User: The target is a bacterial SCP orthologue domain-containing protein from Actinomycetes, and the binder is an antibody Fv.

Target: MPAQPIPAEELRAAVEPVRAWLAGEAEQPPRAAVGAAVKTSARWLAQQAPGRSVEVRVPPHVAVQCIAGPRHTRGTPPNVVETDAATWLRLATGTLDWATAAADGKLTASGNRADLSGHLPLSPLSPSGRHRGQKPSPG

Starting design: VH: QVQLVQSGAEVKKPGASVKVSCKASGYDFTYSSTHWVRQAPGQGLEWMGRISGKTGRTKYAPRLQDRVTMTRDTSTSTVYMELSSLRSEDTAVYYCARSADDNTLYWGQGTTVTVSS VL: DVVMTQSPLSLPVTLGQPASISCKSSQSVVKGDRYTYLNWFQQRPGQSPRRLIYEVSYRDSGVPDRFSGSGSGTDFTLKISRVEAEDVGVYYCMQYVQLPLTFGQGTRLEIK

Structure prediction before any mutation:
Amino acid sequence: MPAQPIPAEELRAAVEPVRAWLAGEAEQPPRAAVGAAVKTSARWLAQQAPGRSVEVRVPPHVAVQCIAGPRHTRGTPPNVVETDAATWLRLATGTLDWATAAADGKLTASGNRADLSGHLPLSPLSPSGRHRGQKPSPG
Amino acid sequence: QVQLVQSGAEVKKPGASVKVSCKASGYDFTYSSTHWVRQAPGQGLEWMGRISGKTGRTKYAPRLQDRVTMTRDTSTSTVYMELSSLRSEDTAVYYCARSADDNTLYWGQGTTVTVSS
Amino acid sequence: DVVMTQSPLSLPVTLGQPASISCKSSQSVVKGDRYTYLNWFQQRPGQSPRRLIYEVSYRDSGVPDRFSGSGSGTDFTLKISRVEAEDVGVYYCMQYVQLPLTFGQGTRLEIK
Repeated sequence: MPAQPIPAEELRAAVEPVRAWLAGEAEQPPRAAVGAAVKTSARWLAQQAPGRSVEVRVPPHVAVQCIAGPRHTRGTPPNVVETDAATWLRLATGTLDWATAAADGKLTASGNRADLSGHLPLSPLSPSGRHRGQKPSPG
Repeated sequence: QVQLVQSGAEVKKPGASVKVSCKASGYDFTYSSTHWVRQAPGQGLEWMGRISGKTGRTKYAPRLQDRVTMTRDTSTSTVYMELSSLRSEDTAVYYCARSADDNTLYWGQGTTVTVSS
Repeated sequence: DVVMTQSPLSLPVTLGQPASISCKSSQSVVKGDRYTYLNWFQQRPGQSPRRLIYEVSYRDSGVPDRFSGSGSGTDFTLKISRVEAEDVGVYYCMQYVQLPLTFGQGTRLEIK
């Protein structure tokens, strides 16, 4: 079945339980909460920037295709971004910027087009976008 | 190899202060909280508080909040816990603990603080 | 504060036999998100504590499968299916649903 569109409020709700942990202000949240936050945010990106130019991998939770542009062809390197869950969520929320994550070796980006800095943080999750729809539910 | 190394044992008199350090190596704990837990001789574990590695924000156990201060030095990956107005009941082993992003929990080796007249 | 009460406080066990430790919380350790915030720790003699179980029932890395956790709401159990000599030590439950984080009093496991 095709996925239903993810509304911005669903994205905010999925990420809210993990925000304090991402900022270093709380302990690791439940495994299912981390998984839901990762899946929803990665799928949000693919929804907002559809295409097959870049693959974003956050193992073991999700892999999505996104970003308009030439499709990967045989004989050229695929455009792949791979991170762990915490790094992905910090990029998505704006807690960690792309340049810092890349410089610190917290993500791998291979291929000529594997730069998501123009798409992160996700606007509903950024500090200004966080307040647009309402305050998140209490944690 | 990830390690948390704490400063050495301390002997203090009542009314003094003690400052215990916890230095991390082998992993970037910038986004991790550091917790402090103490254990008096023959007793159970008592949570003292935590400090955020990124922001330096703290939360302290209410029983201790008037006497405990936690700070960090991000350039050396070191967290400090200072306990003032020491009493004999503060005699304990003091542990630091930090979580990695993969949910691995690391502990320091413990620091014995003895408060005696 | 959430008070965590363990029983028994002293648990002598014959090698190879099962052991069971109870932990009760004074209020629910389930947050409004329906997740349960309960850990188990082991402290061997002379050592720092070690987490065994997080989130009621998930074994930490390197923890043998003879350790299992269960429970819900306010009542939790740590079980060791076959006690080995290396299991000697003190076991603590801990809630992390709210601050301050609180531990049970500890259960001393000994080989008789």

How does this design sit on the target?

Advisor: Every structure and binding outcome here is computed rather than measured. Numbering is sequential along each chain, not by an antibody scheme.

The heavy chain surrounds a target loop. Heavy-chain Y31, S33 and S52 hydrogen-bond to the backbone of target G24. Heavy-chain R50, T55 and R57 engage target E25, while H35 and S99 hydrogen-bond to target E27. Heavy-chain D28 and D101 form salt bridges with target K106 and R90, respectively. Light-chain tyrosines and E55 cover target P30 through A33.

User: The first step introduces heavy-chain R57L with light-chain Y35F/Y37H/Y96R. What happens to binding?

Advisor: Predicted binding decreases sharply. In the starting design, heavy-chain R57 forms a salt bridge with target E25. Light-chain Y35 lies against target P30, A32 and A33, Y37 against target P30, and Y96 grazes target E27 and Q28.

The variant cannot be placed reliably, so its contacts are unknown. Leucine cannot keep a salt bridge, but no single change can be blamed. The start remains the working design.

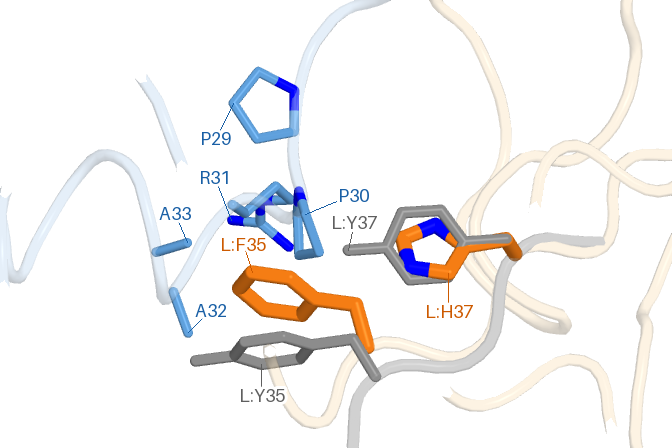
Light-chain Y35F/Y37H, laid onto the earlier pose near target P30, A32 and A33, with old side chains gray, new ones orange and target residues blue. Dashes in these pictures mark polar contacts in a single prediction; only those that persist from model to model count as bonds in the text.

User: Describe how the heavy-chain N103T variant binds compared with the working design.

Advisor: It is predicted to bind much more weakly. N103, in CDR-H3, rests against target Q28, and with threonine no dependable pose emerges. Threonine is also small and polar, but it branches next to the backbone, which may not suit this loop. Asparagine stays.

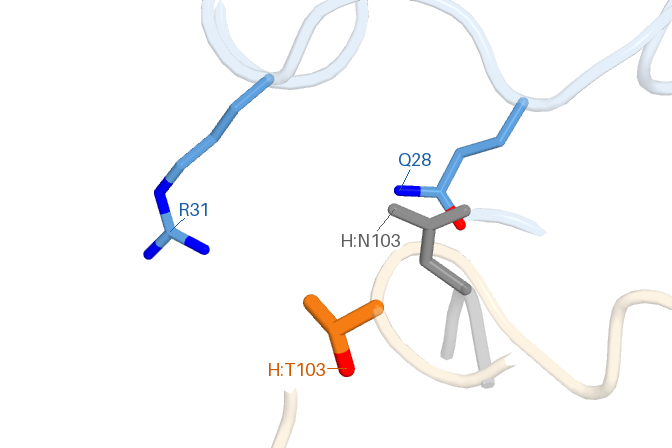
Heavy-chain N103T beside target Q28 and R31.

User: Does heavy-chain N103E reduce affinity for the target?

Advisor: Yes, it greatly reduces predicted affinity. The neutral amide against target Q28 becomes a longer, negatively charged side chain, and the binder's placement turns uncertain. Extra negative charge may be unwelcome near a target loop that already carries E25 and E27. The change is dropped.

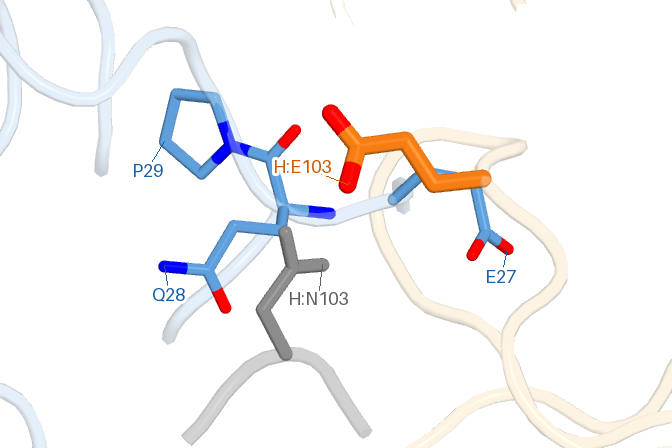
Heavy-chain N103E, laid onto the earlier pose near target E27, Q28 and P29.

User: Suppose heavy-chain Y31N/D101G goes in with light-chain Y35R/Y58R. What happens to binding?

Advisor: Computed binding falls steeply, and none of these is kept. Heavy-chain Y31 normally leans on target R90 and T95, while heavy-chain D101 pairs with that same arginine. Light-chain Y35 covers the patch around target P30, and light-chain Y58 meets target R31.

There is no trustworthy pose for the variant. Removing three aromatic rings and a salt bridge plausibly strips away too much, though their shares cannot be separated.

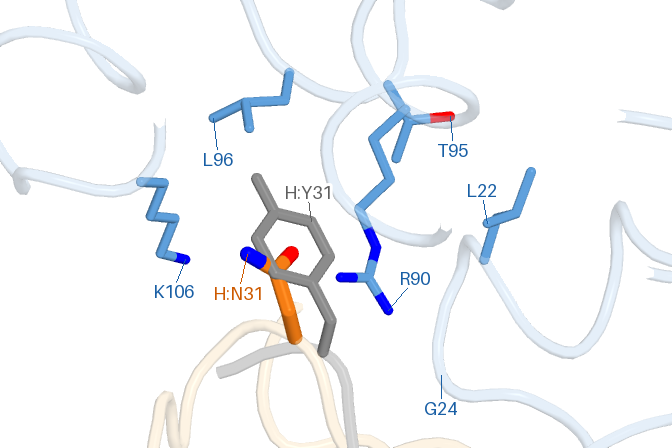
Heavy-chain Y31N, laid onto the earlier pose near target G24, R90 and T95.

User: How does heavy-chain D101P alone compare with the working design?

Advisor: It is expected to bind far more weakly. D101, in CDR-H3, touches target A86 and forms the salt bridge with target R90. Proline has no charge and restricts the backbone, and either could explain why the variant finds no settled position. Aspartate stays.

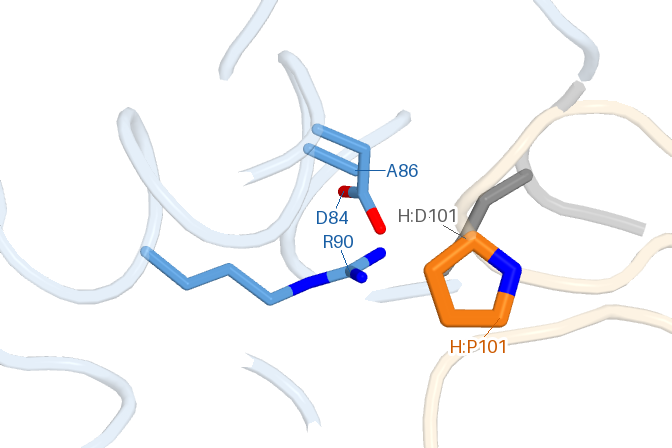
Heavy-chain D101P with target D84, A86 and R90.

User: Does light-chain E55M reduce affinity?

Advisor: Yes, modelled affinity drops a long way. E55, in CDR-L2, sits against target P30 and hydrogen-bonds to the backbone of target R31. Methionine has similar reach but is a poor hydrogen-bond acceptor. Losing that bond is a likely cause, although no reliable pose is available to confirm it. Glutamate stays.

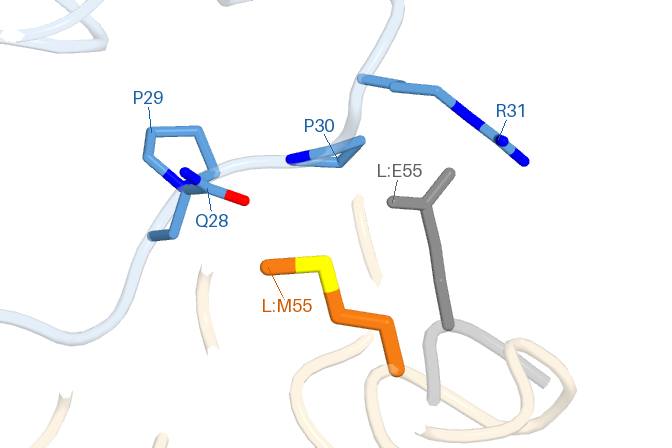
Light-chain E55M near target P30 and R31.

User: Next comes light-chain G32Y. What happens to binding?

Advisor: Predicted binding increases. The CDR-L1 glycine has no lasting contact with the target, whereas tyrosine reaches E16 and P17 on a target helix. Light-chain Y35 also gains contact with target P17. Aromatic rings fit well against proline, so the added surface probably helps.

Elsewhere, heavy-chain D101 is no longer close to the like-charged target D84, and light-chain Y58 loses contact with target R31. G32Y joins the working design.

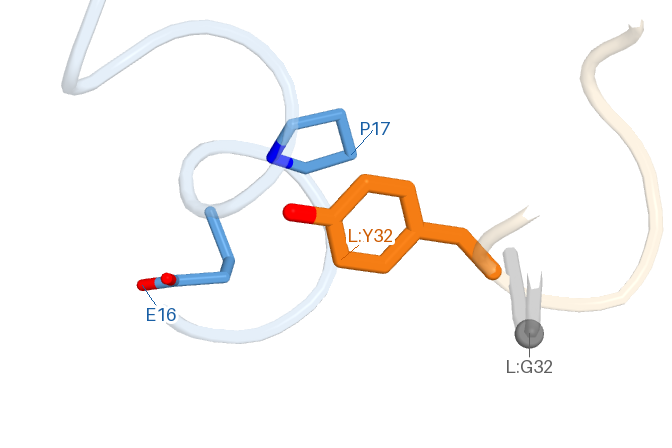
Light-chain G32Y by target E16 and P17, with the old binder laid onto the new pose.

User: Describe how heavy-chain S33T/T104L with light-chain Y58I/Y96L binds compared with that design.

Advisor: It binds much more weakly in the prediction and is set aside. Heavy-chain S33 lies by target G24, and light-chain Y96 rests on target E27. Heavy-chain T104 and light-chain Y58 have no consistent target contact at this point.

The variant's pose is unresolved. Threonine might crowd the target loop, or leucine might poorly replace the ring of Y96, but this step isolates neither.

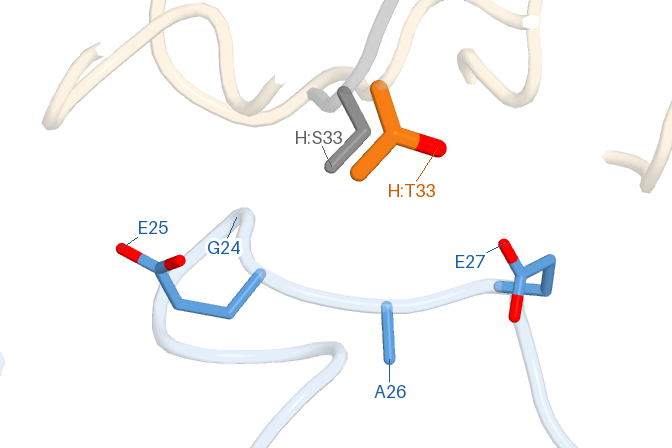
Heavy-chain S33T alongside target G24 through E27.

User: Does heavy-chain D28T/G53D/D101K with light-chain Y58T reduce affinity?

Advisor: Yes, computed affinity is far lower. Heavy-chain T28 gives up the salt bridge to target K106. Heavy-chain K101 leaves target A86 and R90 and pairs with target D84 instead. Heavy-chain position 53 and light-chain position 58 make little or no contact before or after.

Heavy-chain H35 regains a hydrogen bond to target E27, and light-chain Y37 picks up target P29. The new contacts apparently cannot offset the losses, and the working design stands.

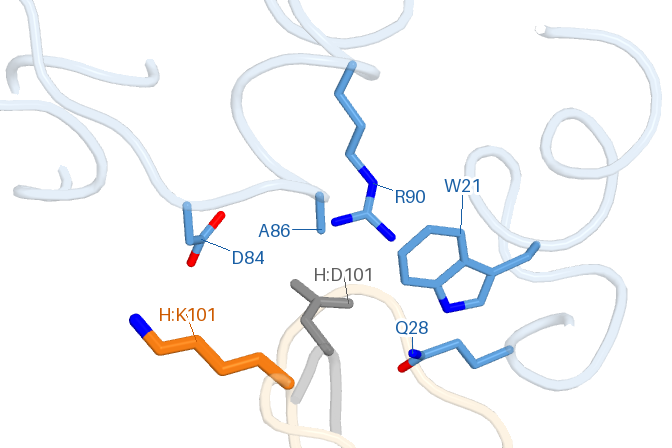
Heavy-chain D101K among target D84, A86 and R90.

User: What happens to binding with just heavy-chain D101T?

Advisor: Modelled binding decreases greatly. Threonine loses both the contact with target A86 and the salt bridge to target R90, and only brushes target Q28. A neutral hydroxyl seems no substitute for a carboxylate facing arginine, so the change is discarded.

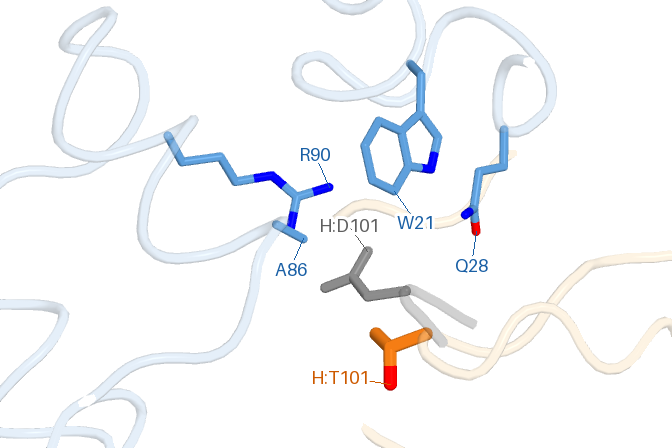
Heavy-chain D101T with target Q28, A86 and R90.

User: How does the heavy-chain H35K variant bind compared with the working design?

Advisor: It is predicted to bind more tightly. H35, in CDR-H1, hydrogen-bonds to target E27 in the starting design but only skims it in the working design. Lysine lies along that glutamate and forms a salt bridge with it. Its reach and dependable positive charge probably suit the acid better than a shorter, mostly neutral histidine. Although heavy-chain S52 loses its hydrogen bond to target G24, H35K is carried forward.

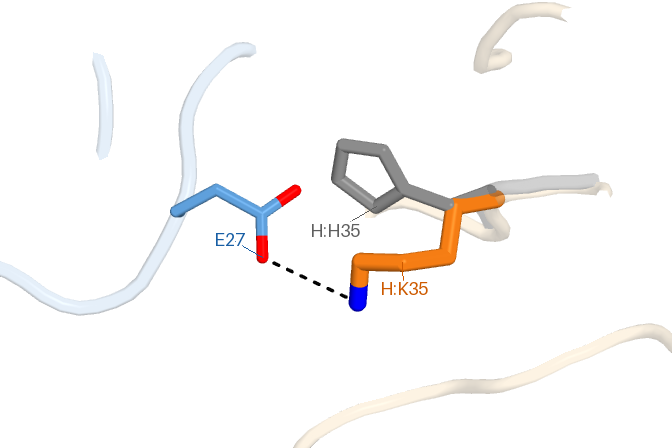
Heavy-chain H35K next to target E27.

User: Does heavy-chain S33A/G53F/K54Y with light-chain V29L reduce affinity?

Advisor: No, it raises predicted affinity, and all four changes are kept. Heavy-chain K54, in CDR-H2, has no stable target contact, but tyrosine settles against target A23 and T95 and hydrogen-bonds to the latter's backbone. Heavy-chain A33 fits against target G24, which serine only grazes, and heavy-chain S52 now meets that glycine too.

Heavy-chain F53 and light-chain L29, like the residues they replace, make no persistent contact. The tyrosine is a plausible contributor, but the gain belongs to the set.

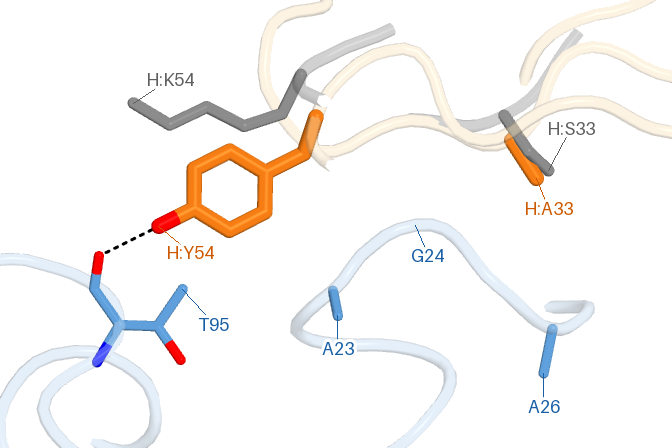
Heavy-chain S33A/K54Y near target A23, G24, A26 and T95.

User: Say heavy-chain D101I is introduced now. What happens to binding?

Advisor: Expected binding decreases sharply. Isoleucine keeps the contact with target A86 but cannot form the salt bridge with target R90. That suggests filling the space is not enough without the charge. Aspartate is retained.

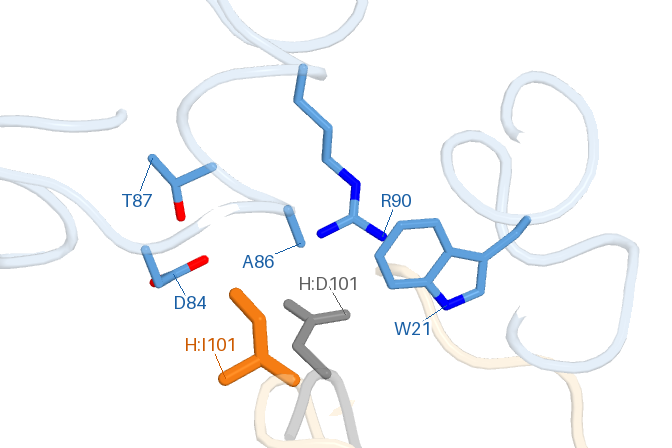
Heavy-chain D101I with target A86, T87 and R90.

User: Describe how heavy-chain D101E binds compared with the working design.

Advisor: It is modelled to bind more weakly, though the drop is smaller than with isoleucine. Glutamate preserves the salt bridge to target R90 but loses target A86. Heavy-chain Y31 also loses its backbone hydrogen bond to target G24 and its contact with target T95. The extra methylene may push the neighbouring interface out of place, so length appears to matter alongside charge. D101 stays.

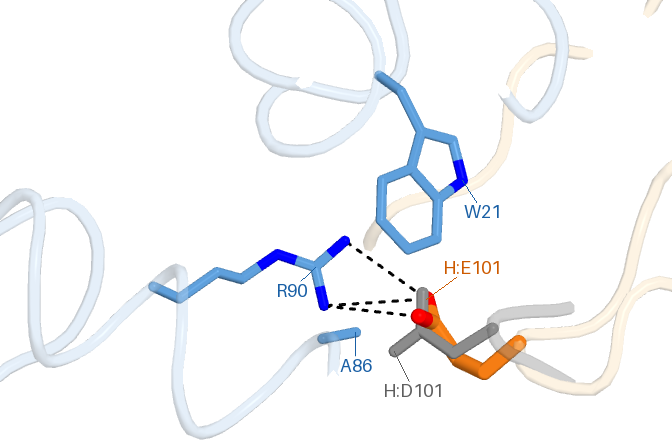
Heavy-chain D101E near target W21, A86 and R90.

User: Does the heavy-chain reversion A33S reduce affinity?

Advisor: No, predicted affinity stays about the same. Both alanine and serine nestle against target G24 in this background. Either small residue seems to fit, which suggests the earlier four-change gain does not depend much on S33A. The working design keeps alanine.

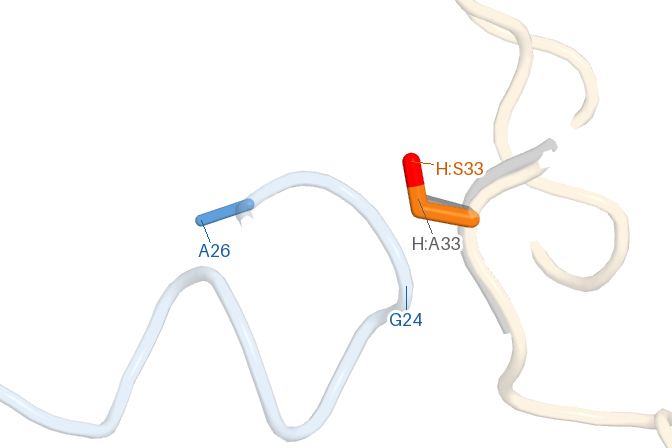
Heavy-chain A33S beside target G24 and A26.

User: And if heavy-chain N103H is introduced, what happens to binding?

Advisor: Computed binding roughly stays put. Histidine keeps asparagine's contact with target Q28 and adds target R31, while light-chain Y58 loses its own contact with that arginine, so the effects may cancel. Unlike threonine or glutamate, histidine is neither branched next to the backbone nor acidic, which may explain the tolerance. Asparagine remains.

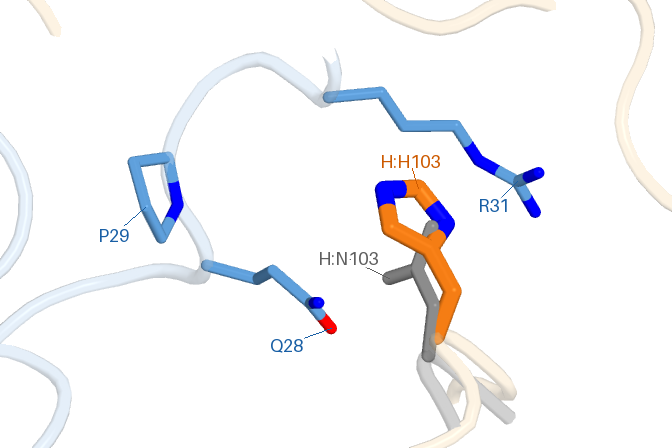
Heavy-chain N103H with target Q28, P29 and R31.

User: Which design is best overall?

Advisor: It combines heavy-chain S33A/H35K/G53F/K54Y with light-chain V29L/G32Y. It is predicted to bind far better than the start, and its interface is modelled with confidence.

Final design: VH: QVQLVQSGAEVKKPGASVKVSCKASGYDFTYSATKWVRQAPGQGLEWMGRISFYTGRTKYAPRLQDRVTMTRDTSTSTVYMELSSLRSEDTAVYYCARSADDNTLYWGQGTTVTVSS VL: DVVMTQSPLSLPVTLGQPASISCKSSQSLVKYDRYTYLNWFQQRPGQSPRRLIYEVSYRDSGVPDRFSGSGSGTDFTLKISRVEAEDVGVYYCMQYVQLPLTFGQGTRLEIK

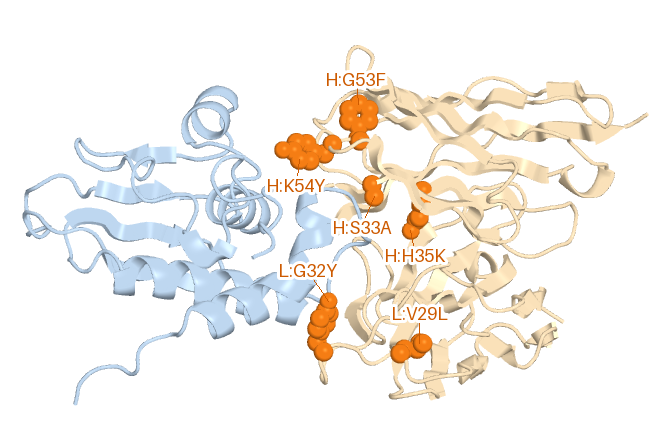
The whole final complex, with the target pale blue, the binder pale orange and side chains that differ from the start as orange spheres.

User: What does this target want from a binder?

Advisor: The predictions favor matched charges: heavy-chain K35 and R57 facing target E27 and E25, and heavy-chain D101 facing target R90. Aspartate beats every replacement tried at 101, even glutamate. Heavy-chain D28 also pairs with target K106, though it is never changed alone.

They also favor tyrosines around those pairs: light-chain Y32, Y35 and Y37 over target P17 and P30, and heavy-chain Y31 and Y54 by target T95. Of these, only Y32 is isolated by a single change. Alanine or serine suits heavy-chain position 33 against target G24, and light-chain E55 supplies an acceptor for the backbone of target R31.

At heavy-chain position 103, the predictions favor asparagine or histidine and count against threonine or glutamate. They also argue for avoiding methionine at light-chain position 55 and combinations that remove several interface tyrosines at once.